Engineer: The target is a toxin-antitoxin system protein from Fretibacterium, annotated as a cytotoxic translational repressor, or possibly one domain of it: MMWTVTVMPTAEKQLARIPNPDKGRILAAIVALEDGIEGRDVRPLAGGRDYRLRVGKWRVLMDVDDENLAIYINRVGPRGDVYK

The starting binder is a nanobody, numbered sequentially along its chain: QVQLQESGGGLVQPGGSLRLSCAASGRTASLQYMGWFRQAPGKGREFVASIKWSDGSTDYTDSVKGRFTISRDNAKNTMYLQMNNLKPEDTATYYCARSLVRLADLGGDDIIHWGQGTQVTVSS

Modelled complex:
Amino acid sequence: MMWTVTVMPTAEKQLARIPNPDKGRILAAIVALEDGIEGRDVRPLAGGRDYRLRVGKWRVLMDVDDENLAIYINRVGPRGDVYK
Amino acid sequence: QVQLQESGGGLVQPGGSLRLSCAASGRTASLQYMGWFRQAPGKGREFVASIKWSDGSTDYTDSVKGRFTISRDNAKNTMYLQMNNLKPEDTATYYCARSLVRLADLGGDDIIHWGQGTQVTVSS
């Protein structure tokens, strides 16, 4: 399955503030979602289409639209802060 | 996967011009951001210019503003770099790059998708 992955403006700004090497690791994990979420460190959040991807100590919140094969990256942050 | 292929490099005298092309193939439905990095001998890859595929907005590093122009042809999945008033300091291998986020905010280590590179040499 081939998925369209879009990094939304808030997540893009959050990523820009993350120092390397963590920024590179997160970006690589997000790019890999173009192949889908199966077998990745992804967990559904309560109800609906919301998921989180774990990359080390970082969390990536995303909306997964199975009908359109689209993933929207909404927030990126450390575990304690990303769910606000 | 997206594949990127550069062309158009060459040898040119100072003050001359070249036009680079980067053709994208494979996964091209959502390119997001595409752009150019360059690498001089003994140095890391540095950002040159980028274009947002959806709206054509551009970013340039300061040393090329007014001399280089990035553009794209959506139908051909191809971007171009028109390089005018070339200087010896522009001598480098030029690499096409693709990212899901703004390339101007990234270093070379943040890029997953690269072309093979094309050589630009500016010499008397």

How does it sit?

Analyst: The structures and binding outcomes here are all computational estimates, and none has been measured. In the binder's CDR3, Leu100, Val101 and Ile112 rest against the target's strand residues Val5 and Val7 and a helix spanning Leu27 to Val31. Binder residues Arg27, Arg98 and Asp110 form salt bridges with target Asp35, Glu34 and Lys23, respectively.

Engineer: Good or bad for binding: serine in place of the binder's Gly107?

Analyst: Neither, by prediction. This CDR3 glycine has no consistent target contact, and serine only grazes target Asn20, probably too little to matter.

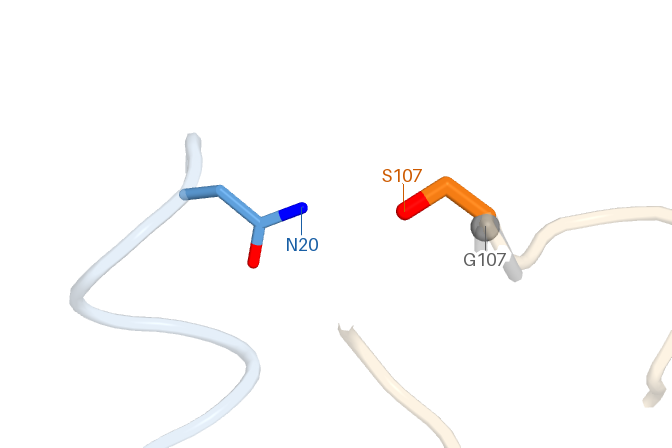
Serine (orange) replaces binder Gly107 (gray) near target Asn20 (blue). These views use one predicted model apiece and draw its polar contacts as dashes; some don't hold up in repeat predictions, and the text doesn't count them.

Engineer: Does phenylalanine in place of His113 sacrifice binding strength?

Analyst: Yes, the predicted loss is large. In CDR3, histidine brushes target Val31 and Glu34. Phenylalanine settles against Val31, while binder Leu100 shifts from target Val5 to Val7. These contacts don't readily explain so large a drop.

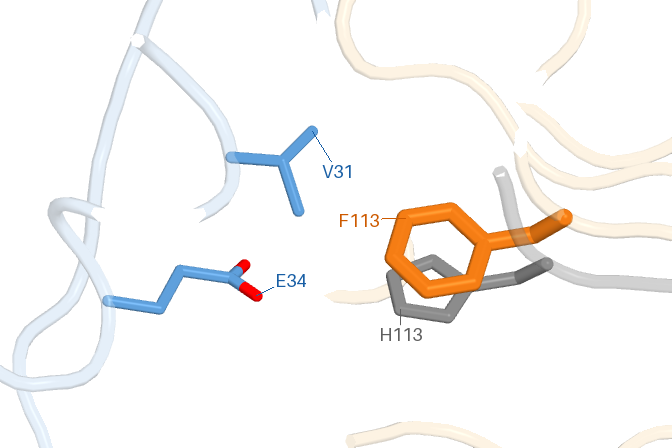
Phenylalanine replaces binder His113 beside target Val31 and Glu34.

Engineer: Does lysine in place of Val101 reduce affinity?

Analyst: Yes, computed affinity falls sharply. Valine nestles against target Val7, Glu12 and Leu27, whereas the lysine design cannot be placed reliably. A long, charged side chain probably fits this partly hydrophobic spot poorly, despite the nearby glutamate.

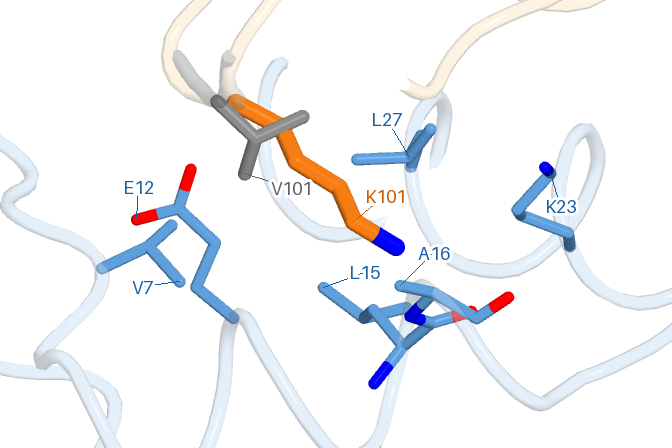
Lysine replaces binder Val101, overlaid on the earlier pose near target Val7, Glu12 and Leu27.

Engineer: Would skipping the design with glycine in place of Ser30 and methionine in place of Arg98 mean missing a better binder?

Analyst: No, predicted binding declines. Glycine loses CDR1's faint touch on target Thr4, and methionine loses CDR3's salt bridge to Glu34. Binder Leu100 also leaves target Ile30 and Val31, while binder Tyr33 engages Glu12. The missing bridge is a plausible cause, but the substitutions come together.

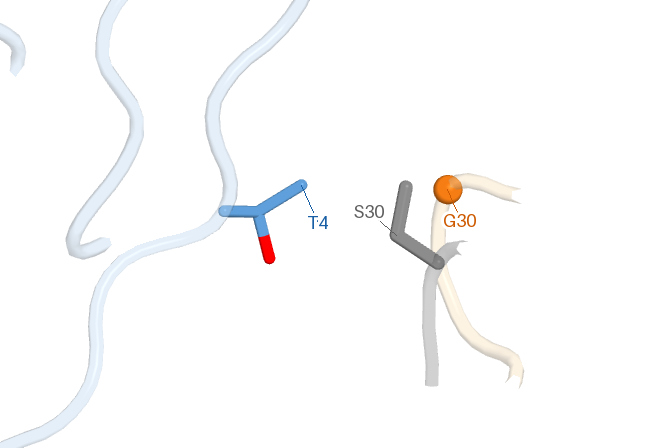
Glycine replaces binder Ser30 near target Thr4.

Engineer: Should aspartate in place of Leu100, with serine in place of Arg102, bind worse than the working design?

Analyst: Yes, far worse in the model. Leucine covers target Val5, Ile30 and Val31, and Arg102's backbone hydrogen-bonds to Glu12. The variant has no dependable pose. Burying an acid in that greasy patch is likely costly, though serine may contribute.

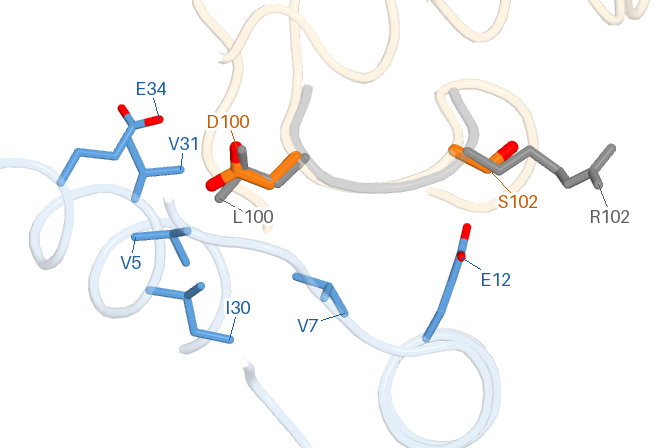
Aspartate and serine replace binder Leu100 and Arg102, overlaid on the earlier pose near target Val5, Glu12, Ile30 and Val31.

Engineer: Is phenylalanine in place of Tyr33 good or bad?

Analyst: The prediction is about level. This CDR1 tyrosine just reaches target Glu12, and phenylalanine makes no lasting contact, so the hydroxyl seems dispensable.

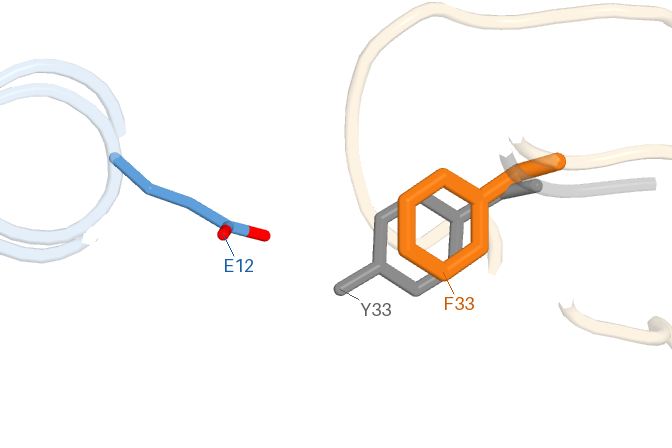
Phenylalanine replaces binder Tyr33 near target Glu12.

Engineer: Does isoleucine in place of Leu100 cost binding strength?

Analyst: Yes, modelled strength drops. Isoleucine keeps target Ile30 and Val31 but trades Val5 for Val7. It is similarly hydrophobic but branches closer to the backbone, which suggests that shape matters here.

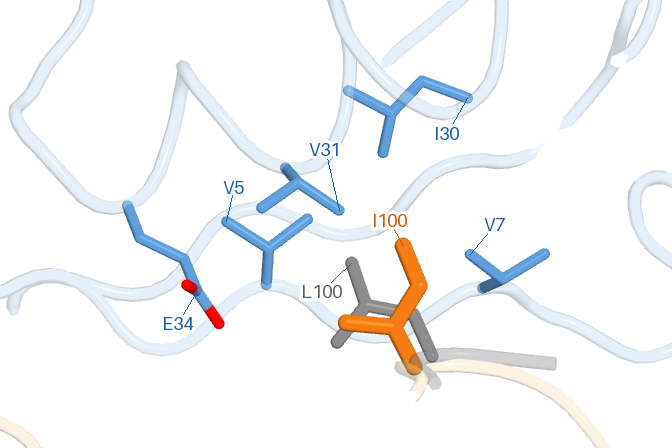
Isoleucine replaces binder Leu100 among target Val5, Val7, Ile30 and Val31.

Engineer: Does phenylalanine in place of Arg98 lower affinity?

Analyst: Yes, predicted affinity falls a long way. The salt bridge to target Glu34 disappears, and the ring finds no stable contact. Binder Leu100 loses target Ile30, and new hydrogen bonds from binder Ser30 and Tyr33 apparently cannot compensate. Together with the methionine design, this suggests Glu34 needs its positive partner.

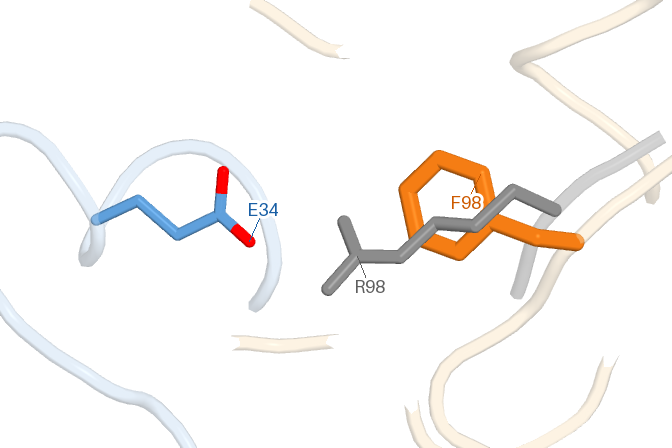
Phenylalanine replaces binder Arg98 near target Glu34.

Engineer: If I drop lysine in place of Gln32 plus glutamate in place of Asp110, do I miss a better binder?

Analyst: Yes, the pair is predicted to bind better, and becomes the working design. In CDR1, lysine exchanges glutamine's hydrogen bond to the target's Val5 backbone for one to Thr6. In CDR3, glutamate keeps the hydrogen bond to target Asn20 and the salt bridge to Lys23, and its longer chain now lies against both. Either substitution could account for the gain.

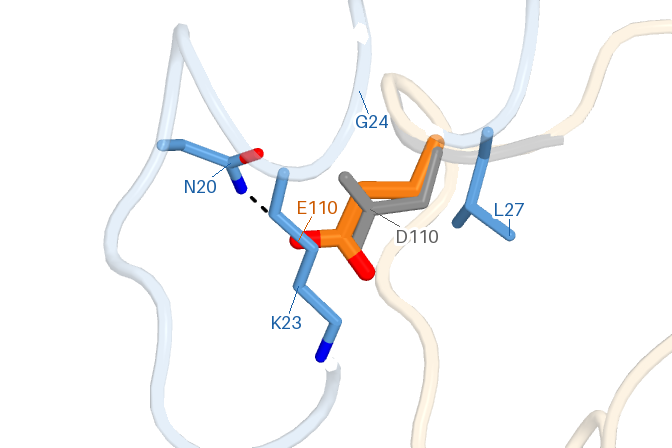
Glutamate replaces binder Asp110 beside target Asn20 and Lys23.

Engineer: Should proline in place of Asp109 bind worse than that working design?

Analyst: No, it is expected to bind better, so proline is carried forward. Both residues only skim target Asn20, so contacts don't explain it. Proline may stiffen CDR3 in a useful shape.

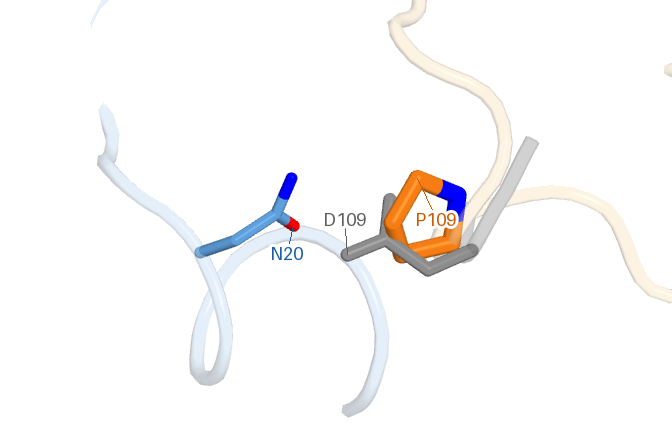
Proline replaces binder Asp109 near target Asn20.

Engineer: Good or bad: leucine in place of Ser30?

Analyst: Bad, according to the prediction. Leucine presses against target Thr4, which serine hardly reaches, but the extra contact doesn't pay. This polar strand residue may offer a hydrophobic side chain little.

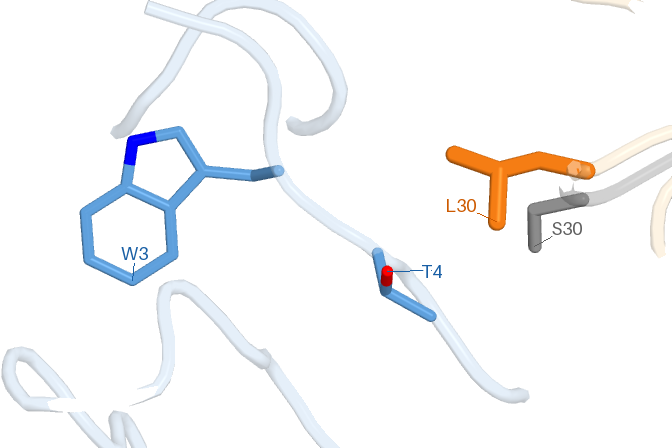
Leucine replaces binder Ser30 beside target Trp3 and Thr4.

Engineer: Does arginine in place of Leu100 give up binding strength?

Analyst: Yes, a great deal in the model, with no trustworthy pose. Leucine's patch of target Val5, Ile30 and Val31 seems to suit positive charge no better than negative.

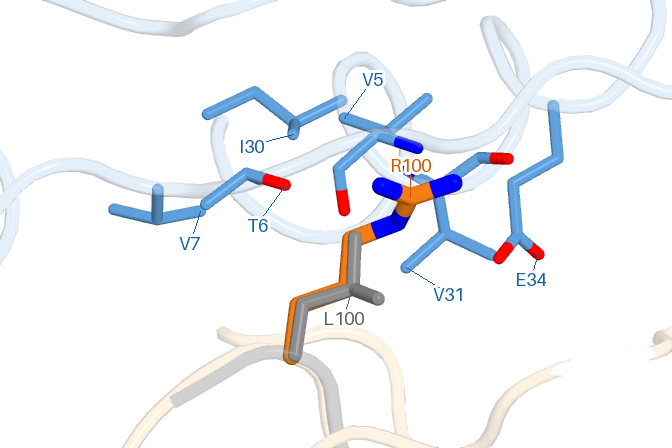
Arginine replaces binder Leu100, overlaid on the earlier pose near target Val5, Ile30 and Val31.

Engineer: Does asparagine in place of Ser30 reduce affinity?

Analyst: No, computed affinity holds steady, and the working design keeps serine. Like leucine, asparagine makes fuller contact with target Thr4. Its polarity may be why it is better tolerated.

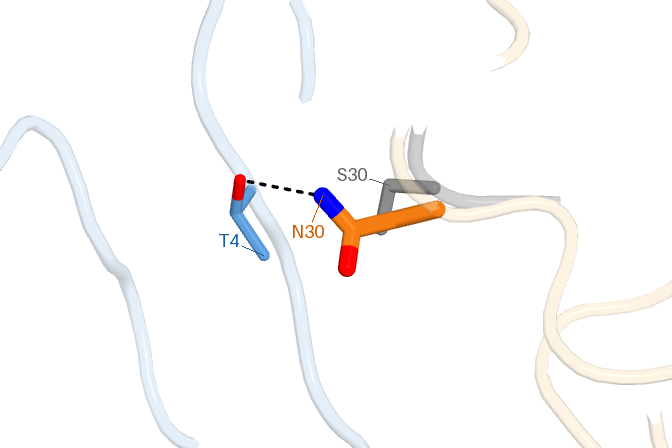
Asparagine replaces binder Ser30 beside target Thr4.

Engineer: Would leaving out proline in place of Leu100 mean missing a better binder?

Analyst: No, predicted binding declines steeply. Proline retains target Val31 but loses Val5 and Ile30, and binder Arg27 stops leaning on Glu34. The compact ring probably underfills the patch and may distort the loop.

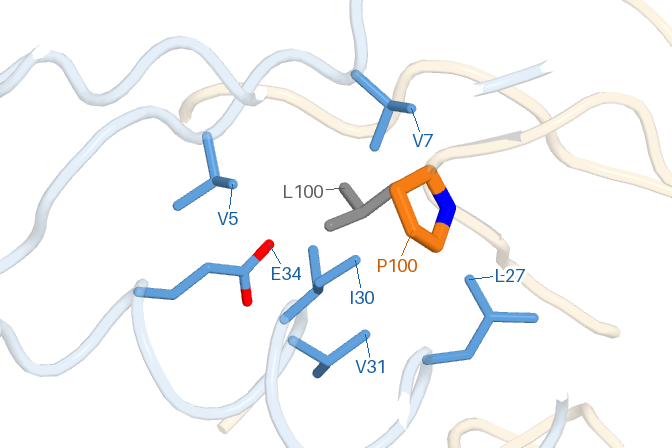
Proline replaces binder Leu100 near target Val5, Ile30 and Val31.

Engineer: Should glycine in place of Arg27, with isoleucine in place of Leu106, bind worse than the working design?

Analyst: Yes, it is predicted to be worse. In the working design, CDR1's Arg27 lies against target Met2, hydrogen-bonds to the Trp3 backbone and forms a salt bridge with Glu34. Glycine keeps only a trace of the Met2 contact. In CDR3, isoleucine loses leucine's light touch on target Lys23 and Leu27. Removing arginine looks more costly, though neither substitution is isolated.

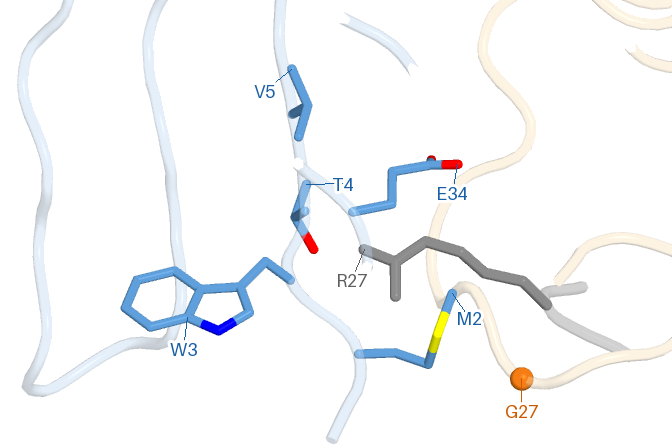
Glycine replaces binder Arg27 near target Met2, Trp3 and Glu34.

Engineer: Good or bad for binding: leucine in place of Asp105?

Analyst: Good, by prediction, and it is kept. This CDR3 aspartate sits near target Glu12, acid against acid. Leucine lies against Glu12 and Ala16, and binder Arg102 gains side-on contact with Glu12. Relieved repulsion and added packing probably both help.

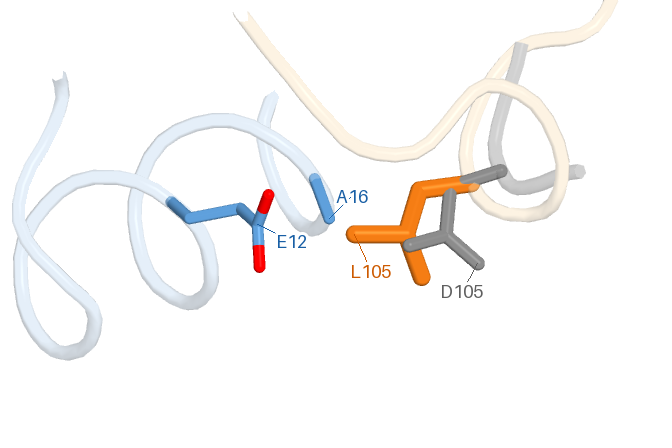
Leucine replaces binder Asp105 beside target Glu12 and Ala16.

Engineer: Which design comes out best overall?

Analyst: The one carrying Lys32, Leu105, Pro109 and Glu110. It is predicted to bind far better than the start, with a confidently modelled interface. Its sequence is: QVQLQESGGGLVQPGGSLRLSCAASGRTASLKYMGWFRQAPGKGREFVASIKWSDGSTDYTDSVKGRFTISRDNAKNTMYLQMNNLKPEDTATYYCARSLVRLALLGGPEIIHWGQGTQVTVSS

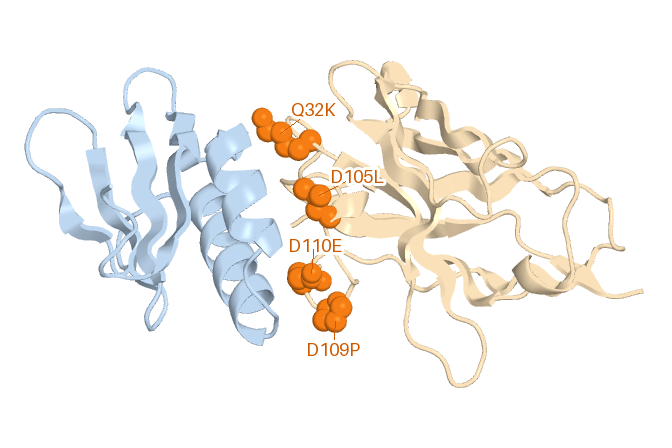
The whole final complex shows the target in pale blue, the binder in pale orange and the changed side chains as orange spheres.

Engineer: So what does this target want from a binder?

Analyst: The predictions favor a hydrophobic center surrounded by matched charges. Binder position 100 does best with leucine, covering target Val5, Ile30 and Val31. Alongside it, Val101 meets target Val7, Leu106 meets Leu27 and Ile112 meets Ala28. Around that center, the models favor arginines at 27 and 98 facing target Glu34 and Asp35, and leucine at 105 against Glu12 and Ala16. Glutamate at 110, facing target Asn20 and Lys23, and lysine at 32, reaching Thr6, are favored as a pair, and proline is preferred to aspartate at 109.

They disfavor charge at binder positions 100 and 101, isoleucine or proline at 100, hydrophobic replacements for Arg98 and an acid at 105. Phenylalanine at 113 and leucine at 30 are also best avoided, since added contact alone does not ensure better predicted binding.